Redesigning a minibinder for a Streptomyces acyl carrier protein

The target was an acyl carrier protein from Streptomyces: MSQDTTVRAAGTGDDASSGAIVTDVMVTITGLPPEVCARPTAALANDLGVDSLQLLEIVETLQGRLGIVVADEVTARVRSVADLQDAVARLMAPAS

The starting minibinder was: SEYRFYIFRIEEDGRRVYLVIVEDDEGNVLVLRAPPPEPGESDEEVRRRISRRLRRVLRLRARRRRRRQ

The two are predicted to dock like this:
């Protein structure tokens, strides 16, 4: 959730908005704290206890919320928070 | 698209683990691992919880795939 009228003073990159949405969806589905869900190096299964059913729930929610398509083979390769963040960022990038 | 699912209980390192097989109308198969049981949950309670979550997520997936076809 971005601030409605606040101007950002630091040069925060555009990737922060898709990453924030990924974190928010993970928090909603897993119930884990946002600082845990945002840690890029965390392993979804081993560190966060996110099994593949939960990952499917996260991905289906992200697809609906962001209007992206995440193929099953992309989901199968996601192991870490960074993997999920990167996959979403790539799918959000402008393309024809 | 319709989905069928089957829930299997197995044992890993002395712990109950629930696996799900999801099959679509075309015979494509996904294998999923469910979250572990809550403390004190019976087999029946786990299966009900997993089934409820699966039905919800698979309805979303079915709606999305219909719109793209």
């Amino acid at each position: 959730m971005s601030q409605d009228t606040t101007v950002r003073a630091a040069g925060t990159g555009d990737d922060a908005s898709s990453g924030a949405i990924v974190t928010d969806v993970m928090v909603t589905i897993t119930g884990l704290p946002p600082e845990v869900c945002a840690r890029p190096t965390a392993a979804l299964a081993n560190d966060l206890g996110v099994d593949s059913l939960q990952l499917l729930e996260i991905v289906e929610t992200l697809q609906g919320r962001l209007g992206i398509v995440v193929a099953d083979e992309v989901t199968a390769r996601v192991r870490s928070v960074a993997d999920l963040q990167d996959a979403v960022a790539r799918l959000m990038a402008p393309a024809s | 698209s319709e989905y069928r699912f089957y829930i299997f209980r197995i044992e890993e390192d002395g712990r109950r683990v629930y696996l799900v097989i999801v099959e679509d109308d075309e015979g494509n198969v996904l294998v999923l691992r469910a979250p572990p049981p809550e403390p004190g949950e019976s087999d029946e309670e786990v299966r009900r919880r997993i089934s409820r979550r699966l039905r919800r997520v698979l309805r979303l997936r079915a709606r999305r795939r219909r719109r793209r076809q």

Every structure and outcome here reflects a computer prediction of the interface, with nothing measured in a laboratory.

The first trial changed the binder's arginine 33 to isoleucine, alanine 34 to asparagine, leucine 60 to arginine and arginine 68 to valine. Computed binding went down sharply. Arg33 had used its backbone to hydrogen-bond with the target's Ser52 and Leu53, whereas Ile33 only grazed the target. Val68 lost the contact with target Val69, and Asn34 added nothing. A new hydrogen bond from Arg60 to target Thr61 apparently could not compensate, and the starting design remained the baseline.

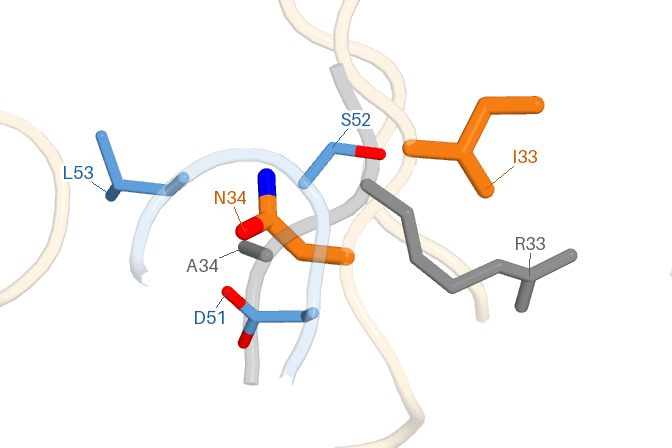
Arginine 33 to isoleucine and alanine 34 to asparagine beside Asp51, Ser52 and Leu53, with old side chains gray, new ones orange and target residues blue. These views use one predicted model apiece and draw its polar contacts as dashes; the text goes by what most predictions agree on, which may be fewer bonds.

The second trial changed valine 20 to isoleucine, arginine 33 to lysine, proline 35 to lysine and leucine 60 to glutamine. The predicted effect was positive. Lys33 preserved the backbone hydrogen bonds at the end of the binder's third strand. In the following loop, Lys35 traded proline's contacts with target Leu53 and Gln54 for a backbone hydrogen bond to target Asp51, perhaps helped by a backbone NH that proline lacks. Ile20 just reached target Leu53, and Gln60 settled against target Glu60. No single replacement could be credited, and all four entered the baseline.

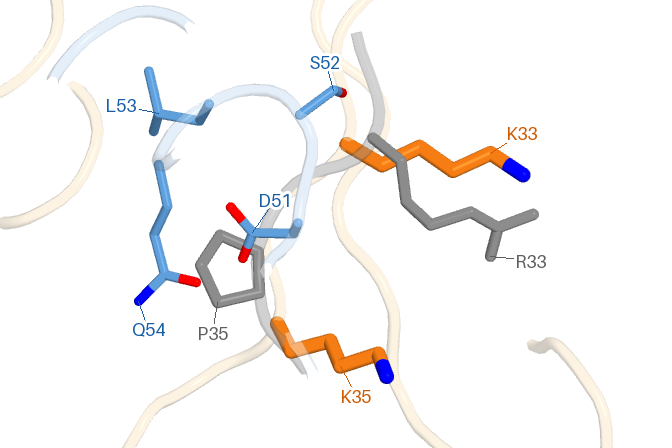
Arginine 33 to lysine and proline 35 to lysine, with target Asp51, Ser52, Leu53 and Gln54.

Trial 3 made two replacements in the binder's helix, glutamine 60 to methionine and arginine 68 to leucine. Computed binding held steady. Met60 touched target Thr61 as well as Glu60, and Leu68 lay against target Val69 as arginine had, suggesting that this contact needed no charge. Neither was kept.

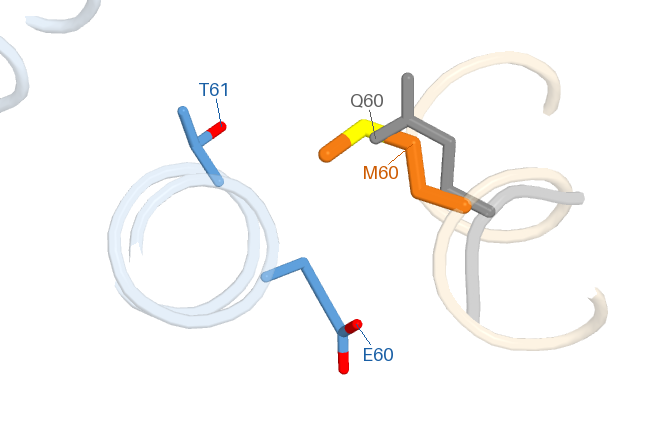
Glutamine 60 to methionine, with target Glu60 and Thr61.

Trial 4 changed leucine 30 to aspartate, arginine 53 to proline, arginine 61 to lysine and arginine 64 to histidine. The variant was predicted to bind far more weakly. Lys61 still paired with target Asp72, but Pro53 and His64 gave up salt bridges to target Glu57 and Glu60, respectively. Asp30 lost a faint contact with target Asp72, and Lys33 lost its backbone-to-backbone bonds. Proline may also have distorted the helix. The baseline stood.

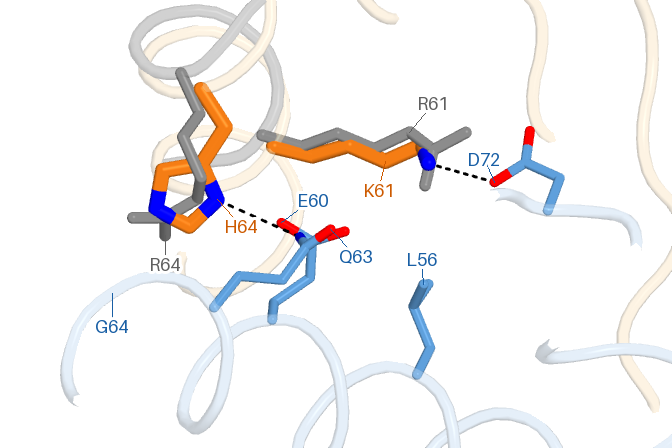
Arginine 64 to histidine and arginine 61 to lysine, with target Leu56, Glu60, Gln63, Gly64 and Asp72.

Trial 5 combined isoleucine 20 to tryptophan, alanine 34 to aspartate, glutamine 60 to methionine and arginine 68 to leucine. The predicted effect was strongly negative, and the variant was dropped. No reliable arrangement of the complex emerged. Since the helix pair had been neutral in trial 3, suspicion fell on the strand replacements. Both sat by the target's hydrophobic Leu53, where tryptophan might be too bulky and aspartate too polar.

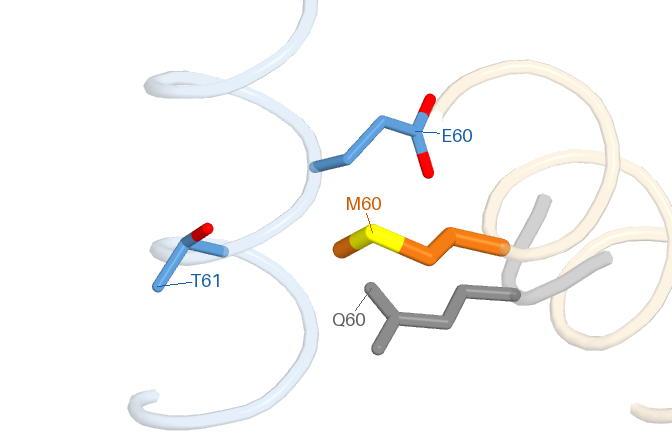
Glutamine 60 to methionine beside target Glu60 and Thr61.

In trial 6, arginine 47 to lysine and leucine 54 to valine were made in the helix. This design was predicted to bind more tightly. Position 47 stayed clear of the target, while Val54 touched target Leu53 as leucine had. Binder Arg53 came to rest against target Glu57, already its salt-bridge partner. The shorter valine may have let the helix settle closer, although these small contact changes did not fully explain the gain. Both replacements joined the baseline.

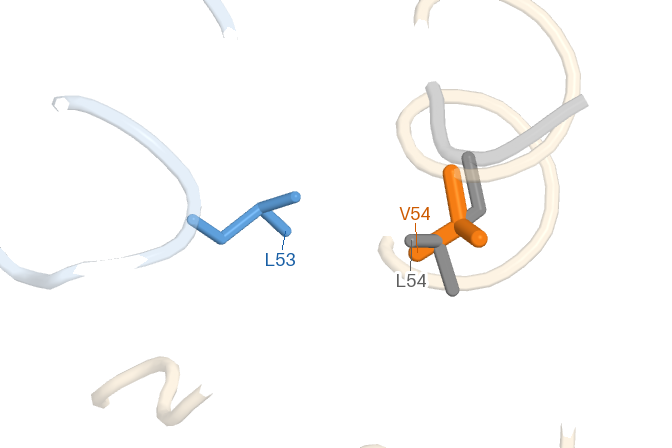
Leucine 54 to valine, with target Leu53.

Trial 7 tested glutamate 26 to arginine in a loop and alanine 62 to valine in the helix. Computed binding was essentially unchanged. Neither position engaged the target before or after, which probably explained why even a charge reversal mattered so little. The baseline was retained.

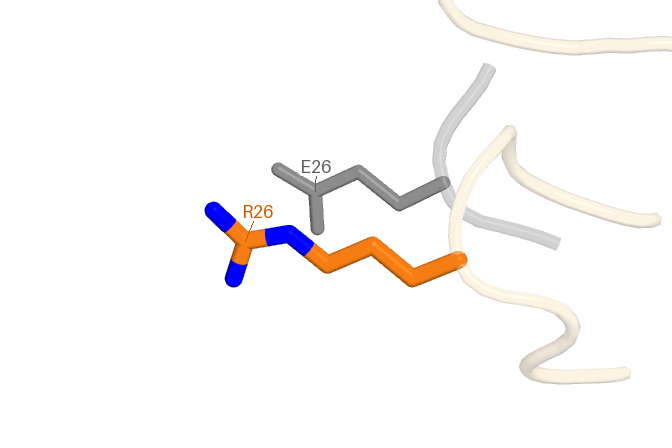
Glutamate 26 to arginine, with no target residue close enough to draw.

Trial 8 changed alanine 34 to leucine, arginine 53 to isoleucine, valine 57 to alanine and arginine 64 to glycine. Computed binding went down steeply, and the binder could not be placed with confidence. In the baseline, Ala34 touched target Leu53, Val57 lay against target Leu56, Glu57 and Glu60, and the two arginines paired with those glutamates. Disturbing so much of the helix face could well have undone the interface. Nothing was carried forward.

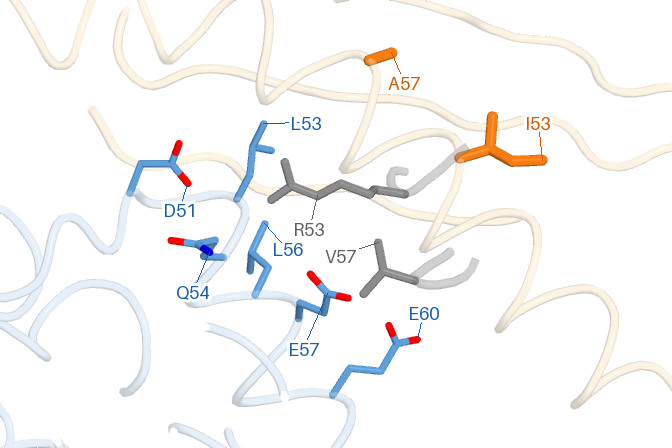
Arginine 53 to isoleucine and valine 57 to alanine, with target Asp51, Leu53, Gln54, Leu56, Glu57 and Glu60.

Trial 9 introduced aspartate 24 to serine in the second strand and arginine 49 to lysine in the helix. The predicted effect was neutral. Old and new side chains alike had no lasting contact with the target, and the baseline stayed.

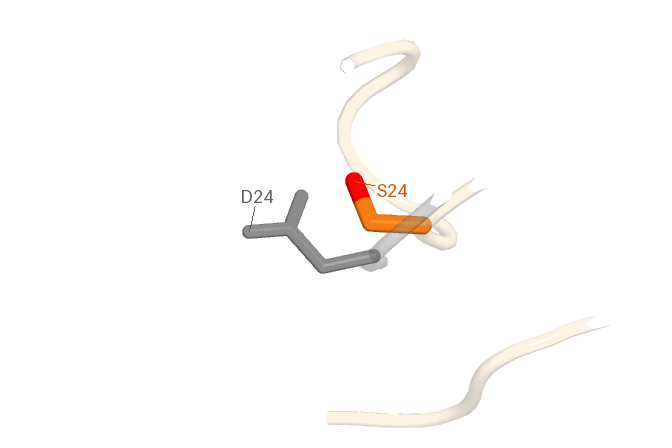
Aspartate 24 to serine, with no target residue near enough to show.

Trial 10 paired serine 42 to proline in a loop with arginine 63 to alanine in the helix. Computed binding stayed about level, and neither was adopted. Both positions were out of contact with the target, so this arginine seemed dispensable despite the acidic surface nearby.

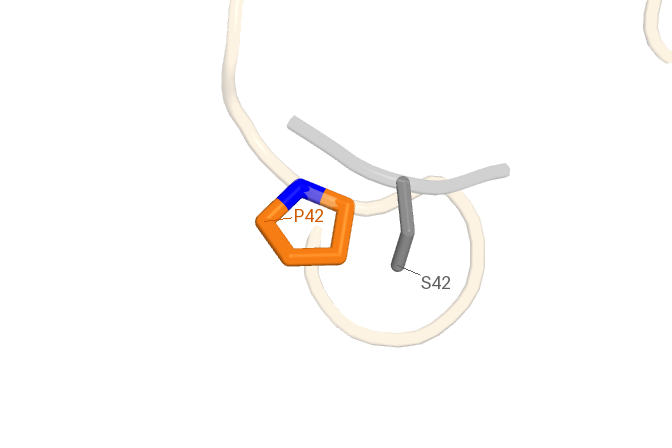
Serine 42 to proline, with no target residue within drawing range.

Trial 11 changed valine 57 to alanine and arginine 68 to leucine. The predicted effect was heavily negative, with no dependable model of the complex. Leu68 had been tolerated on the earlier baseline in trial 3, making Ala57 the likelier cause. Valine's branched side chain had met target Leu56 and the stems of Glu57 and Glu60, a space that a lone methyl group would probably fill poorly. The pair was discarded.

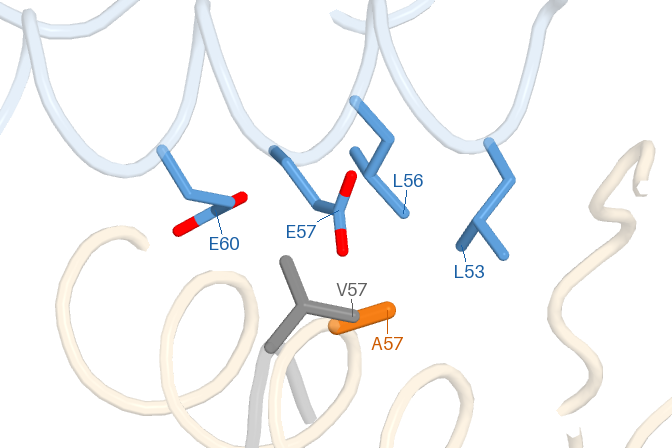
Valine 57 to alanine, laid onto the earlier design's pose, with target Leu53, Leu56, Glu57 and Glu60.

Trial 12 brought together alanine 34 to leucine, valine 54 to phenylalanine, glutamine 60 to glutamate and arginine 64 to phenylalanine. The result was predicted to bind much more weakly and was set aside. Phe64 reached target Ile68 and Val69 but forfeited the salt bridge to target Glu60, which now had the binder's like-charged residue 60 at its edge. Leu34 and Phe54 both touched target Leu53, while Lys33 lost its backbone bond to that residue, possibly through crowding.

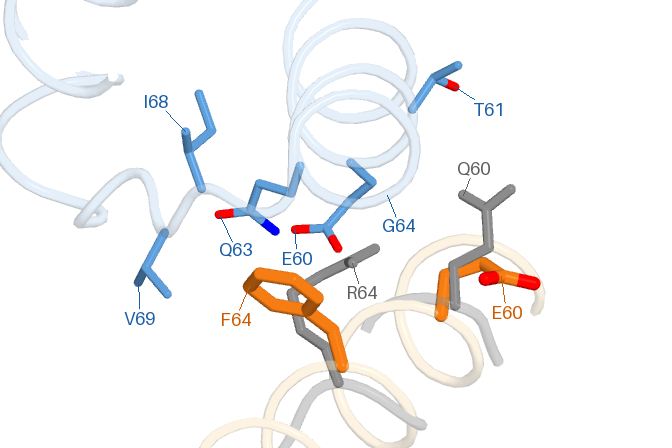
Arginine 64 to phenylalanine and glutamine 60 to glutamate, with target Glu60, Thr61, Gln63, Gly64, Ile68 and Val69.

Trial 13 changed lysine 35 to tyrosine, arginine 53 to glycine, arginine 64 to histidine and arginine 68 to lysine. Computed binding went down by a wide margin, leaving the baseline in place. Tyr35 spread over target Ala45, Val50 and Asp51, but Gly53 and His64 lost their positions' salt bridges, and Lys68 only brushed target Val69. Binder Arg56 took over the pairing with target Glu57, yet Lys33, Ala34 and Val57 each lost a contact. The additions apparently did not offset a loosened center.

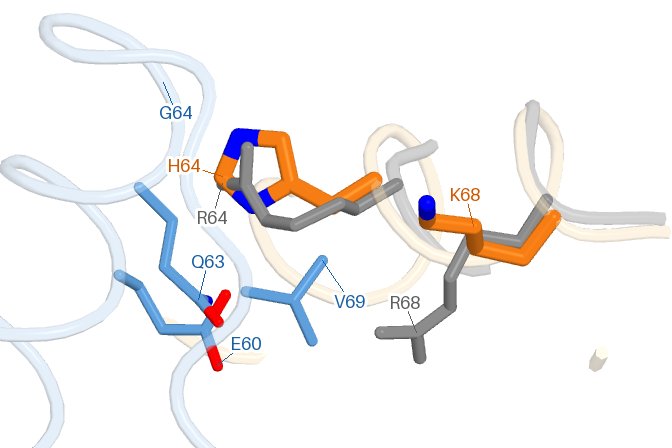
Arginine 64 to histidine and arginine 68 to lysine, with target Glu60, Gln63, Gly64 and Val69.

In trial 14, the replacements were valine 57 to alanine and arginine 59 to alanine. The predicted effect was severely negative, and the binder's position became uncertain. Arg59 had made no sustained target contact, so the evidence again pointed to the loss of Val57 from the middle of the helix face, though that replacement was never tested alone. The baseline was kept.

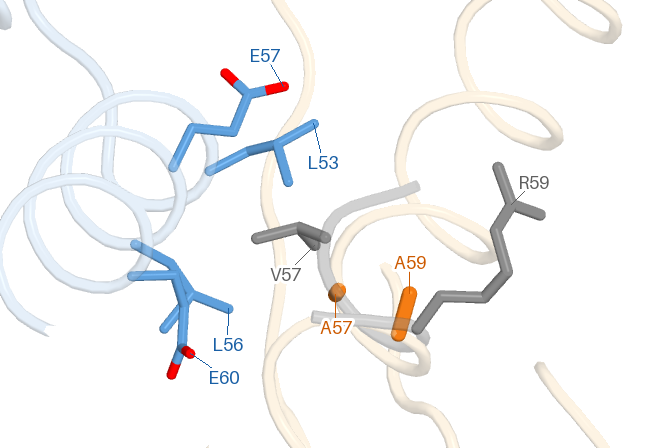
Valine 57 to alanine and arginine 59 to alanine, overlaid on the earlier design's pose, with target Leu53, Leu56, Glu57 and Glu60.

Trial 15 changed arginine 53 to serine and arginine 61 to glutamine. Computed binding went down a long way. The arginines had formed salt bridges with target Glu57, Glu60 and Asp72. Ser53 hardly reached the target, Gln61 offered an uncharged hydrogen bond to target Glu60, and Val57 slipped off that glutamate. Polarity alone seemed a poor substitute for positive charge, and neither replacement was kept.

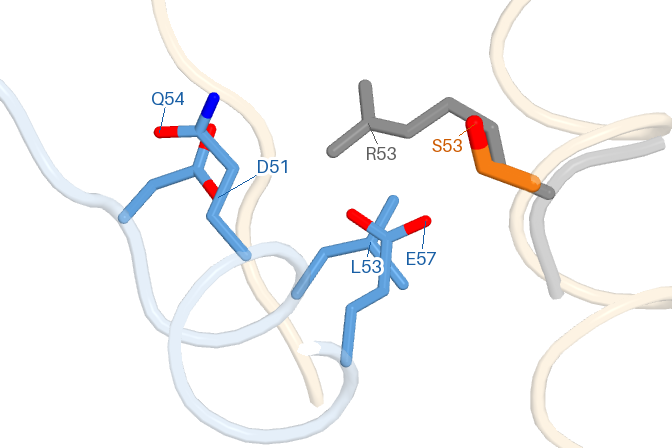
Arginine 53 to serine, with target Asp51, Leu53, Gln54 and Glu57.

Trial 16 tested leucine 32 to valine and arginine 64 to lysine. The variant was predicted to bind more weakly, so the baseline remained. Lys64 preserved the salt bridge to target Glu60 and added a hydrogen bond to target Gln63. In the third strand, however, the shorter Val32 no longer reached target Leu56, and Ile20 lost touch with target Leu53. Reduced hydrophobic contact was a plausible cause, though Lys64 could not be ruled out.

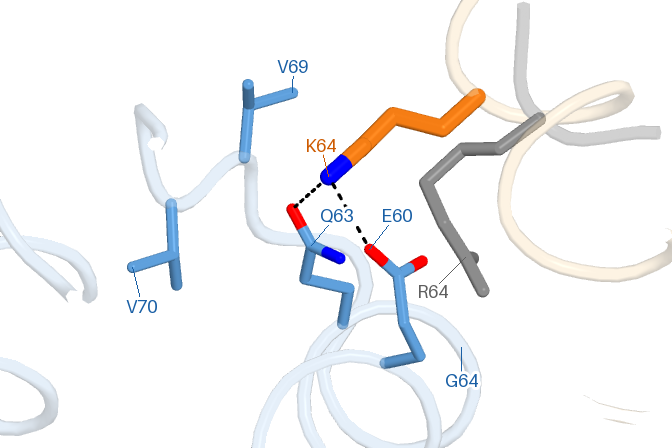
Arginine 64 to lysine, with target Glu60, Gln63, Gly64, Val69 and Val70.

Trial 17 changed lysine 33 to glutamine, alanine 34 to leucine, lysine 35 to glycine and arginine 64 to lysine. Its predicted effect was markedly negative. Gly35 kept the backbone bond to target Asp51, but Gln33 bonded only to target Ser52. Leu34 still touched target Leu53, while Leu32 came away from target Leu56, suggesting a shifted strand. This time Lys64 formed no salt bridge. None of these entered the baseline.

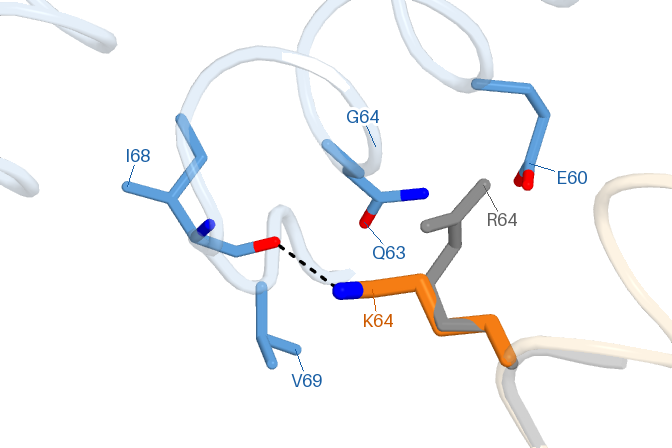
Arginine 64 to lysine beside target Glu60, Gln63, Gly64, Ile68 and Val69.

Trial 18 combined alanine 34 to histidine, lysine 35 to methionine, arginine 53 to glutamate and arginine 68 to tyrosine. Computed binding went down greatly, with no trustworthy docking. The binder's new Glu53 would probably have repelled target Glu57, arginine's former partner, and His34 added bulk beside target Leu53. The roles of Met35 and Tyr68 could not be separated out, and the variant was dropped.

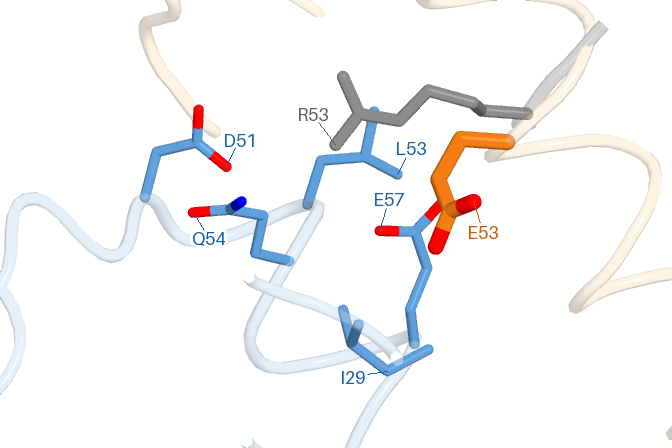
Arginine 53 to glutamate, placed on the earlier design's pose, with target Ile29, Asp51, Leu53, Gln54 and Glu57.

Trial 19 changed isoleucine 20 to valine, leucine 32 to lysine, lysine 33 to methionine and arginine 61 to glutamine. This variant was predicted to bind far more weakly, and no convincing complex was found. Lys32 put a charge where leucine had met target Leu53 and Leu56, and Gln61 removed the charge that had paired with target Glu60 and Asp72. Either could have contributed, as could the shorter Val20 or the change at hydrogen-bonding position 33. The baseline stood.

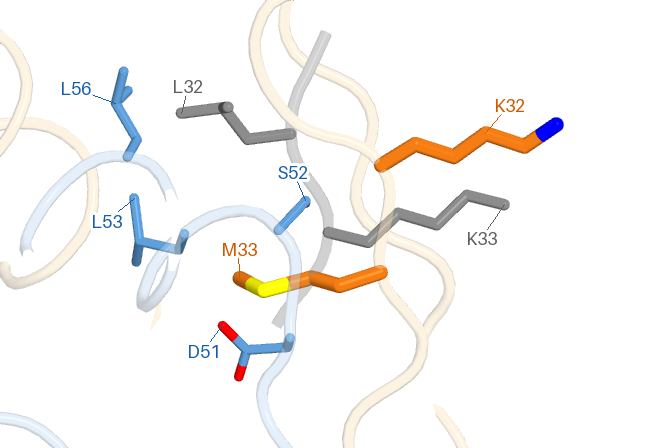
Lysine 33 to methionine and leucine 32 to lysine, with target Asp51, Ser52, Leu53 and Leu56.

The best design overall came from trial 6. It carried Ile20, Lys33, Lys35 and Gln60 from trial 2, together with Lys47 and Val54, and was predicted to bind more tightly than the start through a confidently modelled interface.

Its sequence was: SEYRFYIFRIEEDGRRVYLIIVEDDEGNVLVLKAKPPEPGESDEEVKRRISRRVRRVLRQRARRRRRRQ

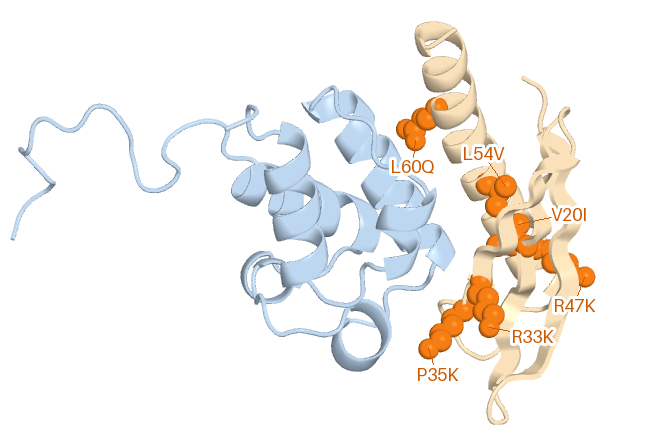
The whole final complex, with the target pale blue, the binder pale orange and side chains that differ from the start as orange spheres.

The predictions favored a binder that fitted hydrophobic side chains around the target's Leu53 and Leu56 and set positive charges against its acidic residues. Binder Ile20, Leu32, Ala34, Val54 and Val57 supplied the hydrophobic fit, with the strongest case for keeping Val57. Lysine or arginine at binder position 33 supported backbone bonds to target Ser52 and Leu53, and position 35 added one to target Asp51. Along the binder's helix, the favored arginines were at 53 for target Glu57, at 61 for Glu60 and Asp72, and at 64 for Glu60. Position 68 could meet target Val69 with either arginine or leucine.

The predictions argued against shrinking binder position 57, shortening or charging 32, enlarging 34, and removing the positive charge at 53, 61 or 64. These lessons came from combined replacements, so each remained an inference, but extra contacts at the edge never rescued a design that had lost central ones.